# Substitutions in a minibinder against a Spirosoma response regulatory domain-containing protein

Target sequence: MKPIQGQLHLTTNFNNAKLLVIESNNSHWELIQQALKSSLHEVTCQHAATAEEALRLINQWTEQELGLPKLIILDLYLPHQSDGLSLLQKIKSKEPAISSIPVVIFSASGARSDIQSAYQSGASAYMIKPQDAQQWTRVFTHLRQYWWETVHLPNVNYRL

Starting minibinder sequence: MTKKEMAELMLEILDELEKKGKSFPKGFPIWLIDANGEEALPIRASSSNAEIRKQLEEILKEAS

This is the structural model for those sequences.
């Protein structure tokens, strides 16, 4: 395996790293937690069960100048597609410190229109929830490999 | 959805974004993980729309 260019810069992705998971289904949240513990244990995970809760957390972190998440995982159906898509649009309309946070969709829907709407609204990736729960660890192993080890994630601390 | 169909969808999305003066998010890979948990569409990060289009077209060529 060849190291990807810029690997030294990617070690900062783990410094005080926080991941926001926005997921309304408790059973799916438990599976996500298990997969993240297995594949990305270095990162603190914050959960929001609703779009309203997610927005409150983001606003709180912004107002208090606390660390913003380096990545957001968003279920498009919260519980309806319009809820998740509206939240994505709101996140991407905020100031650059927030709108630059990559949003990765993690949804049971493989519908072409859902994928299209998500990317048109600024999603960075779309991951379809596997039917086999054992495959969820594999999905989050891919997330680690592509986003945490190979991509320079945004600096979550504000600078004036 | 096949790799070819995914690449075709992403090209359609890119065309619509370009009509609105937009791009995919810069600095991140653009990909889709299918229902089997397999990496389907690994588009390299830090691409312009032209570079993204070139990568998608190469995927289509390989898939045909």
């Amino acid at each position: 395996m060849k190291p990807i260019q810029g690997q030294l810069h990617l070690t900062t992705n783990f410094n005080n790293a926080k991941l926001l998971v926005i997921e309304s289904n408790n059973s799916h949240w438990e599976l996500i937690q298990q997969a993240l513990k297995s594949s990305l244990h270095e990162v603190t995970c914050q959960h929001a069960a609703t779009a309203e809760e997610a927005l409150r957390l983001i606003n709180q972190w912004t107002e208090q100048e606390l660390g913003l998440p380096k990545l957001i995982i968003l279920d498009l159906y919260l519980p309806h597609q319009s809820d998740g898509l509206s939240l994505l649009q709101k996140i991407k309309s905020k100031e650059p410190a927030i709108s630059s946070i990559p949003v990765v969709i993690f949804s049971a829907s493989g519908a072409r229109s859902d994928i299209q709407s998500a990317y048109q609204s600024g999603a960075s990736a779309y991951m379809i929830k596997p039917q086999d729960a054992q495959q969820w660890t594999r999905v989050f192993t891919h997330l680690r490999q592509y986003w945490w080890e190979t991509v320079h994630l945004p600096n979550v601390n504000y600078r004036l | 959805m096949t790799k070819k169909e995914m690449a075709e969808l992403m090209l359609e999305i890119l065309d619509e974004l370009e009509k609105k003066g937009k791009s995919f998010p810069k600095g991140f890979p653009i990909w889709l993980i299918d229902a089997n948990g397999e990496e389907a569409l690994p588009i390299r990060a830090s691409s312009s729309n032209a570079e993204i289009r070139k990568q998608l077209e190469e995927i289509l060529k390989e898939a045909s």

The target was a response regulatory domain-containing protein from Spirosoma, or possibly one domain of it. Its site comprised a strand and the helices on either side. The binder's first helix lay against target Arg112, Ile115, Gln116, Tyr119 and Gln120, while its first strand formed backbone hydrogen bonds with target Tyr126 and Ile128. The intervening binder loop reached target Pro102, Ser124, Tyr146 and Trp147.

The binder had 64 residues, so all higher numbers refer to the target. All structures and binding outcomes described here were computed rather than measured.

## Ile13 to Thr

Changing binder Ile13 to Thr left the prediction about level with the starting design. In the first helix, isoleucine lay against target Gln116 and Tyr119. Threonine, smaller but likewise branched at its beta carbon, kept both contacts and added Gln120. The starting sequence remained the working design.

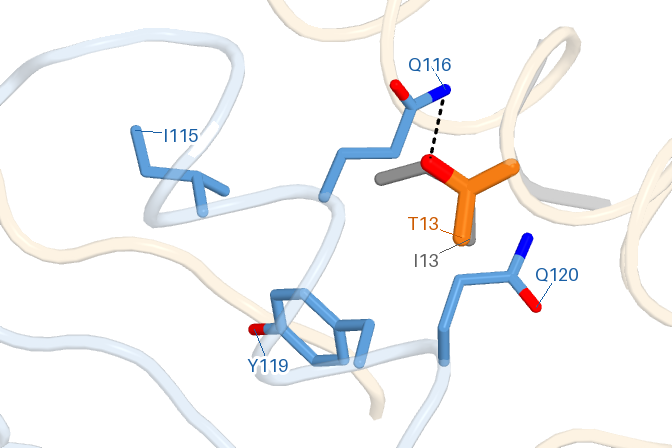
Ile13 to Thr, with the old side chain in gray, the new one in orange, and target Ile115, Gln116, Tyr119 and Gln120 in blue. Throughout, dashed lines are the polar contacts of just the one model drawn; the description keeps to bonds found in a majority of the models.

## Leu9 to Arg

The Leu9 to Arg mutant came out far behind in the prediction and was discarded. This helix leucine had rested against target Arg112 and Ile115. The mutant could not be placed reliably, so its contacts were unknown, but a positive charge beside Arg112 was plausibly unfavorable.

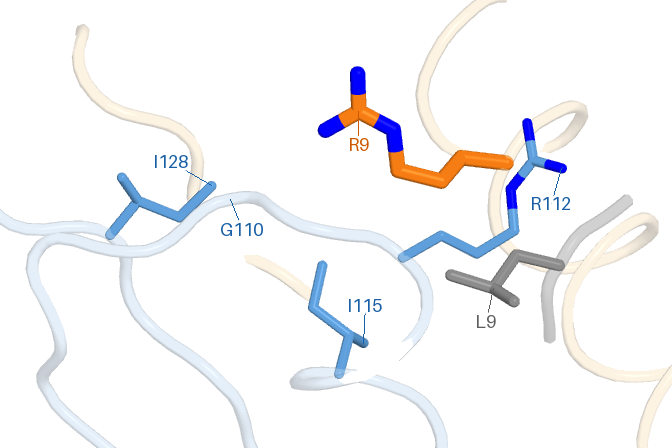
Leu9 to Arg, with target Gly110, Arg112, Ile115 and Ile128.

## Trp31 to Leu

Substituting Trp31 to Leu was expected to enhance affinity. On the binder's first strand, tryptophan had contacted target Met127, Tyr146 and Trp147. Leucine settled against Ala125 and Tyr146 and preserved the backbone hydrogen bonds to Tyr119 and Tyr126.

Binder Leu32 lost target Ile128, but binder Pro25 gained Gly122, and binder Phe28 gained Leu71 and Val104. The smaller hydrophobic side chain may have let the neighboring loop sit more closely. This mutant became the working design.

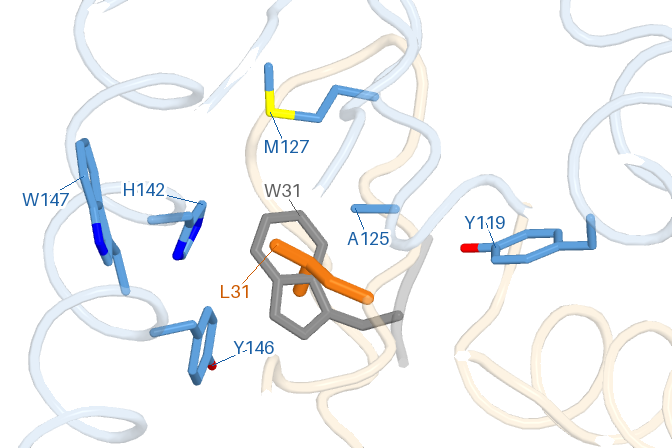
Trp31 to Leu, with target Tyr119, Ala125, Met127, Tyr146 and Trp147.

## Pro25 to Thr

The Pro25 to Thr mutant scored about the same as the working design and was not kept. The loop proline had touched target Gly122 and Ala123, whereas threonine lay against Ser124 and hydrogen-bonded to it. That bond may have offset the contacts lost, which included binder Leu17 with target Gln120.

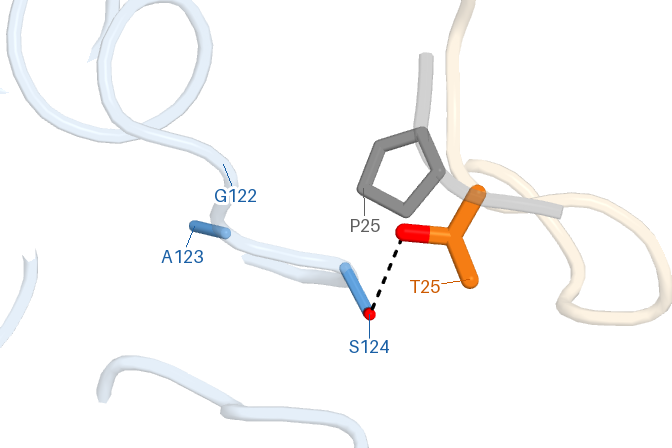
Pro25 to Thr beside target Gly122, Ala123 and Ser124.

## Ile13 to Met

With Ile13 changed to Met, the binder was much less likely to bind, by the model. Methionine retained target Gln116 and Tyr119 but lost Ile115, which isoleucine reached in the working design, and binder Leu17 lost Gln120. A flexible, unbranched chain perhaps fitted this surface poorly. Ile13 stayed.

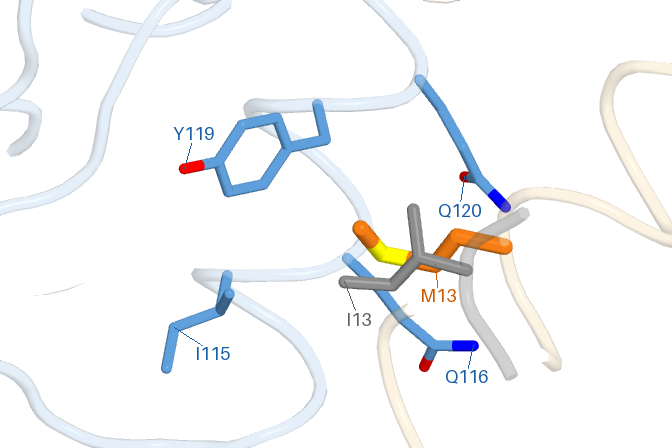
Ile13 to Met, with target Ile115, Gln116, Tyr119 and Gln120.

## Leu9 to Ser

The Leu9 to Ser substitution was expected to reduce affinity greatly and was dropped. Leucine had spanned target Arg112, Ile115 and Gln116, while serine reached only Arg112, forming a hydrogen bond. Binder Ile13, Leu17 and Pro25 also lost contacts. The polar bond apparently could not replace leucine's nonpolar surface.

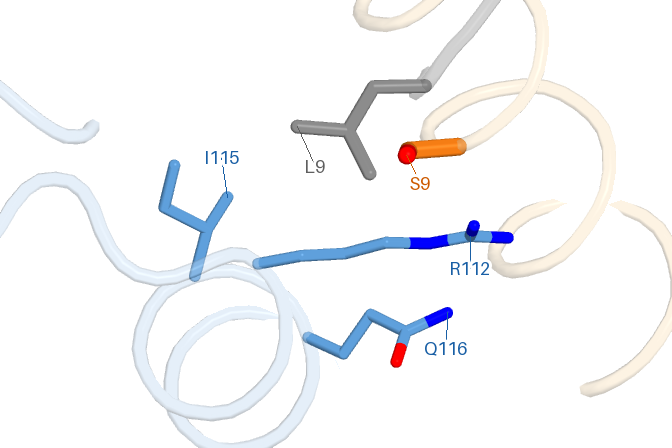
Leu9 to Ser beside target Arg112, Ile115 and Gln116.

## Leu32 to Glu

The Leu32 to Glu mutant scored below the working design. On the first strand, leucine's contact with target Tyr126 gave way to packing and a hydrogen bond with Tyr119, and binder Phe28 lost Leu71 and Val104. Drawing a carboxylate out of water probably cost more than the bond returned. Leu32 was retained.

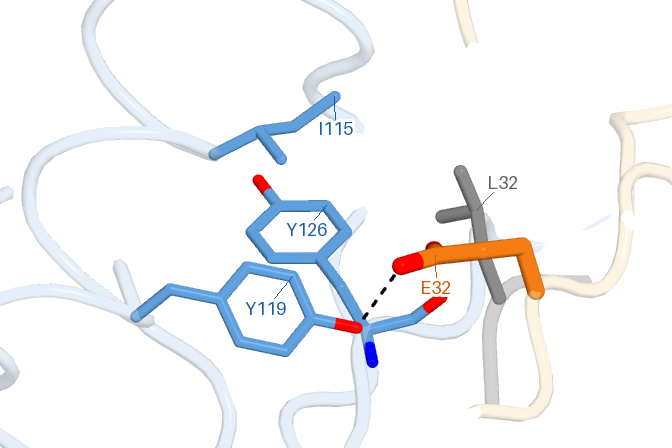
Leu32 to Glu, with target Ile115, Tyr119 and Tyr126.

## Pro25 to Lys

Changing Pro25 to Lys was expected neither to help nor to hurt. Lysine left target Gly122 and Ala123 to lie against Pro102 and hydrogen-bond to the Ser100 backbone. As with threonine, a new polar contact may have balanced the losses. The working design kept proline.

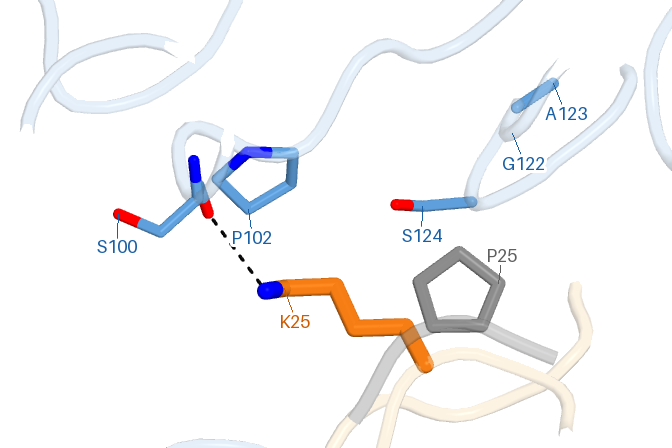
Pro25 to Lys, with target Ser100, Pro102, Gly122, Ala123 and Ser124.

## Ile33 to Val

The Ile33 to Val mutant came out ahead in the prediction. Valine, one carbon smaller and also well suited to strands, kept the backbone pairing with target Tyr126 and Ile128 and the contacts with Met127 and His142, but no longer reached Val139.

Binder Leu31 gained a backbone hydrogen bond with target Ser124, binder Asp34 replaced Ala35 against target Ile128, and binder Asn36 bonded to the Lys129 backbone. Although binder Gly37 lost its bond to His142, the trimmed side chain may have let the strands align better. Val33 joined Leu31 in the working design.

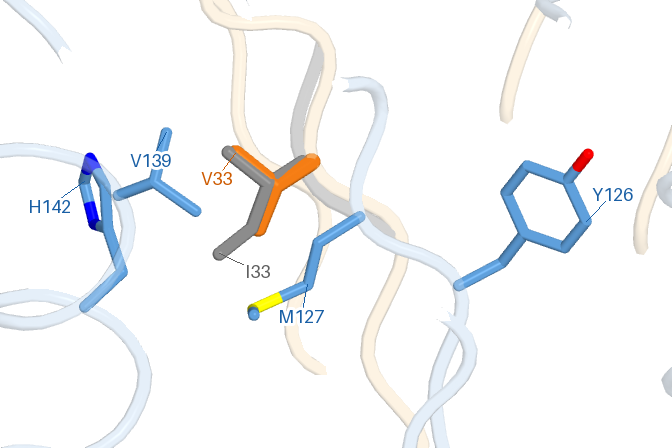
Ile33 to Val, with target Tyr126, Met127, Val139 and His142.

## Leu31 to Phe

Substituting Leu31 to Phe was expected to hurt binding, so leucine stayed. The ring kept target Ala125 and Tyr146 and added Met127, but the backbone bond with Ser124 disappeared, as did contacts from binder Asp34 and Asn36. Together with the tryptophan result, this suggested that aromatic bulk here hindered the strand's fit.

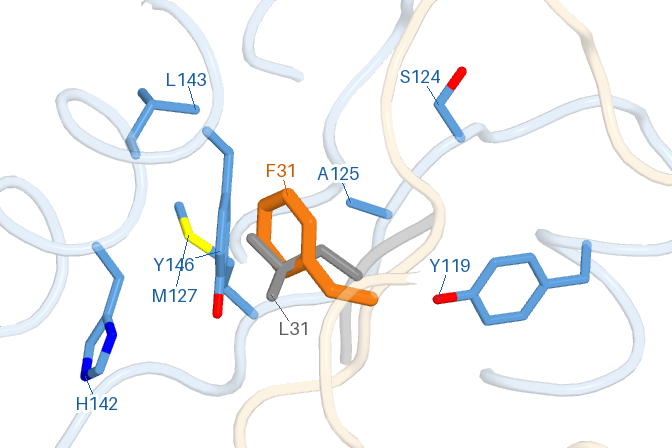
Leu31 to Phe, with target Tyr119, Ser124, Ala125, Met127 and Tyr146.

## Phe28 to Gln

The Phe28 to Gln mutant came out roughly even in the prediction and was not adopted. The loop phenylalanine had nestled among target Leu71, Pro102, Ser124, Trp147 and Thr150. Glutamine kept Pro102 and hydrogen-bonded to Ser124 and the Ser100 backbone, which seemingly compensated for the missing ring.

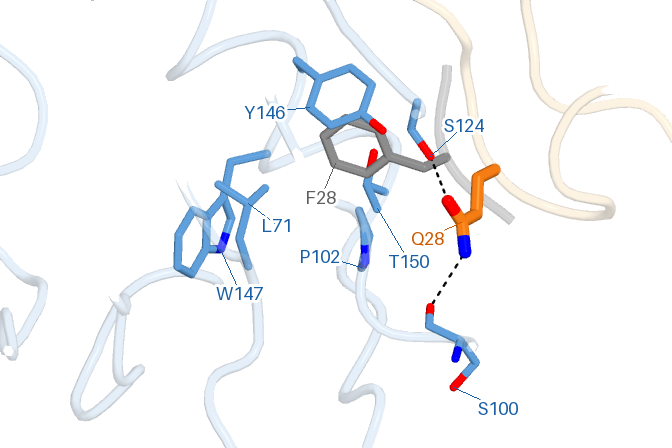
Phe28 to Gln, with target Leu71, Ser100, Pro102, Ser124, Trp147 and Thr150.

## Leu17 to Met

Changing Leu17 to Met made binding less likely, by the model. Methionine preserved this helix position's contact with target Gln120 and added Tyr119. Farther away, binder Asp34 and Asn36 lost contacts while Val33, Ala35 and Gly37 gained some. The longer chain may have altered how the binder sat, and it was not kept.

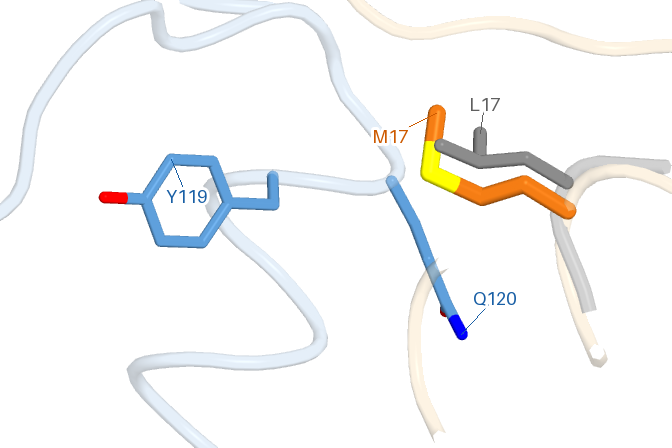
Leu17 to Met beside target Tyr119 and Gln120.

## Pro42 to Phe

The Pro42 to Phe mutant scored on a par with the working design, which stayed unchanged. At this position on the binder's second strand, both residues leaned on target Tyr146. The larger ring found no additional partner, which may explain the lack of benefit.

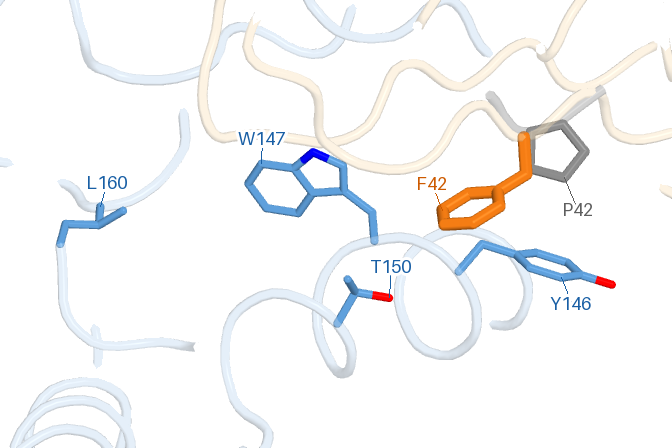
Pro42 to Phe, with target Tyr146, Trp147, Thr150 and Leu160.

## Ile13 to Thr, alongside Leu31 and Val33

Repeated in the working design carrying Leu31 and Val33, Ile13 to Thr came out behind in the prediction and was set aside. Threonine held target Gln116 but this time lost Tyr119. The effect of shortening this side chain thus seemed to depend on the rest of the interface.

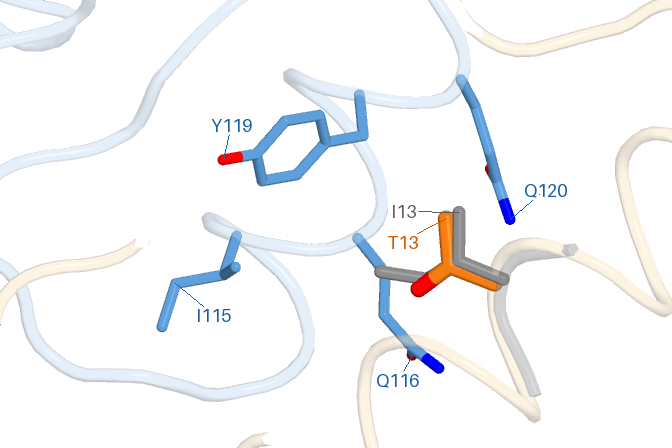
Ile13 to Thr, with target Ile115, Gln116, Tyr119 and Gln120.

## Leu9 to Asp

The Leu9 to Asp mutant scored far below the working design. Aspartate formed a salt bridge with target Arg112 but gave up leucine's contacts with Ile115 and Gln116. Even a complementary charge appeared to be a poor exchange for hydrophobic packing, and Leu9 remained.

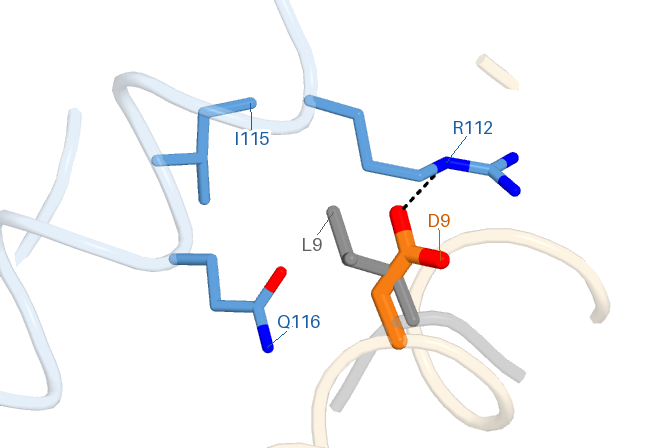
Leu9 to Asp beside target Arg112, Ile115 and Gln116.

## Ile13 to Leu

Substituting Ile13 to Leu was expected to reduce affinity sharply. Both isomers touched target Gln116 and Tyr119, although binder Asp34 and Asn36 lost contacts in the mutant. Since leucine and methionine suffered larger setbacks than threonine, beta branching may have mattered more than hydrophobicity alone. Isoleucine was retained.

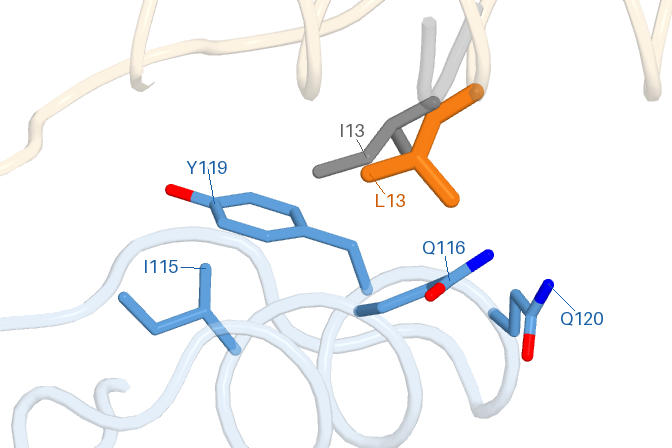
Ile13 to Leu, with target Ile115, Gln116, Tyr119 and Gln120.

## Ala40 to Pro

The Ala40 to Pro mutant was less likely to bind, by the model, and was not carried forward. Proline kept alanine's contact with target His142 and added Tyr146, but binder Val33 lost His142, and binder Asn36 lost Lys129 and Pro130. Its constrained backbone may have distorted the second strand.

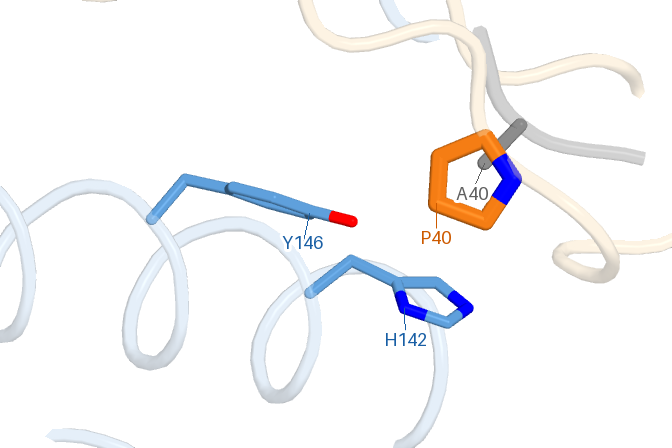
Ala40 to Pro beside target His142 and Tyr146.

## Leu17 to Val

Changing Leu17 to Val put the mutant far behind in the prediction, so leucine stayed. Both residues touched target Gln120, and the contacts did not explain the difference. Valine's shorter reach and lower helix propensity were possible contributors.

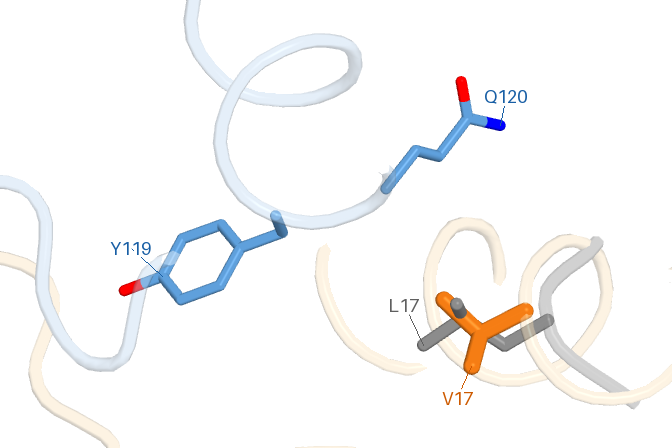
Leu17 to Val beside target Tyr119 and Gln120.

## Pro25 to Leu

The Pro25 to Leu substitution was expected to hurt binding severely and was rejected. Leucine lost target Gly122 and Ala123 and only grazed Ser124. The binder shifted, with its Phe28 losing Trp147 and its Leu31 losing Ala125 and the backbone bond to Ser124. Unlike threonine or lysine, leucine offered no side-chain hydrogen bond, perhaps leaving the loop unanchored.

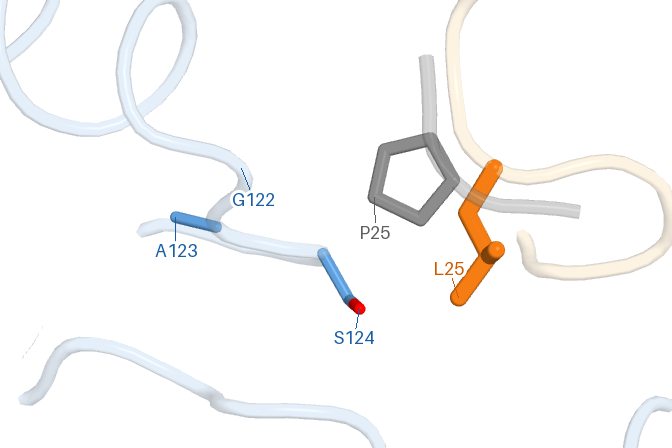
Pro25 to Leu beside target Gly122, Ala123 and Ser124.

## Trp31 to Leu with Ile33 to Val

The best design combined Trp31 to Leu with Ile33 to Val and came out far ahead of the start in the prediction, with a confidently modelled interface.

Final sequence: MTKKEMAELMLEILDELEKKGKSFPKGFPILLVDANGEEALPIRASSSNAEIRKQLEEILKEAS

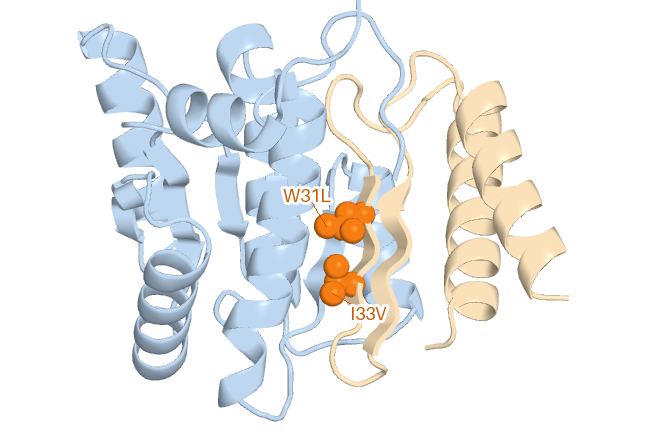
The whole final complex, with the target in pale blue, the binder in pale orange, and the substituted side chains Leu31 and Val33 as orange spheres.

## What this target wants from a binder

The predictions favored a binder strand paired with the backbone of target Ser124, Tyr126 and Ile128 and carrying modest aliphatic side chains. These were Leu31 against target Ala125 and Tyr146, Leu32 against Ile115 and Tyr126, and Val33 against Met127 and His142. Aromatic residues at binder position 31, glutamate at 32 and proline at 40 were disfavored.

On the binder helix, the predictions favored particular hydrophobic shapes: Leu9 against target Arg112, Ile115 and Gln116, beta-branched Ile13 against Gln116 and Tyr119, and Leu17 against Gln120. They argued against polar or charged residues at position 9, and against even conservative exchanges at 13 and 17.

The model allowed more freedom elsewhere. The binder loop accepted threonine or lysine at 25 and glutamine at 28, each making new hydrogen bonds, and the second strand accepted phenylalanine at 42. None of these brought a predicted gain, and leucine at 25 was strongly disfavored.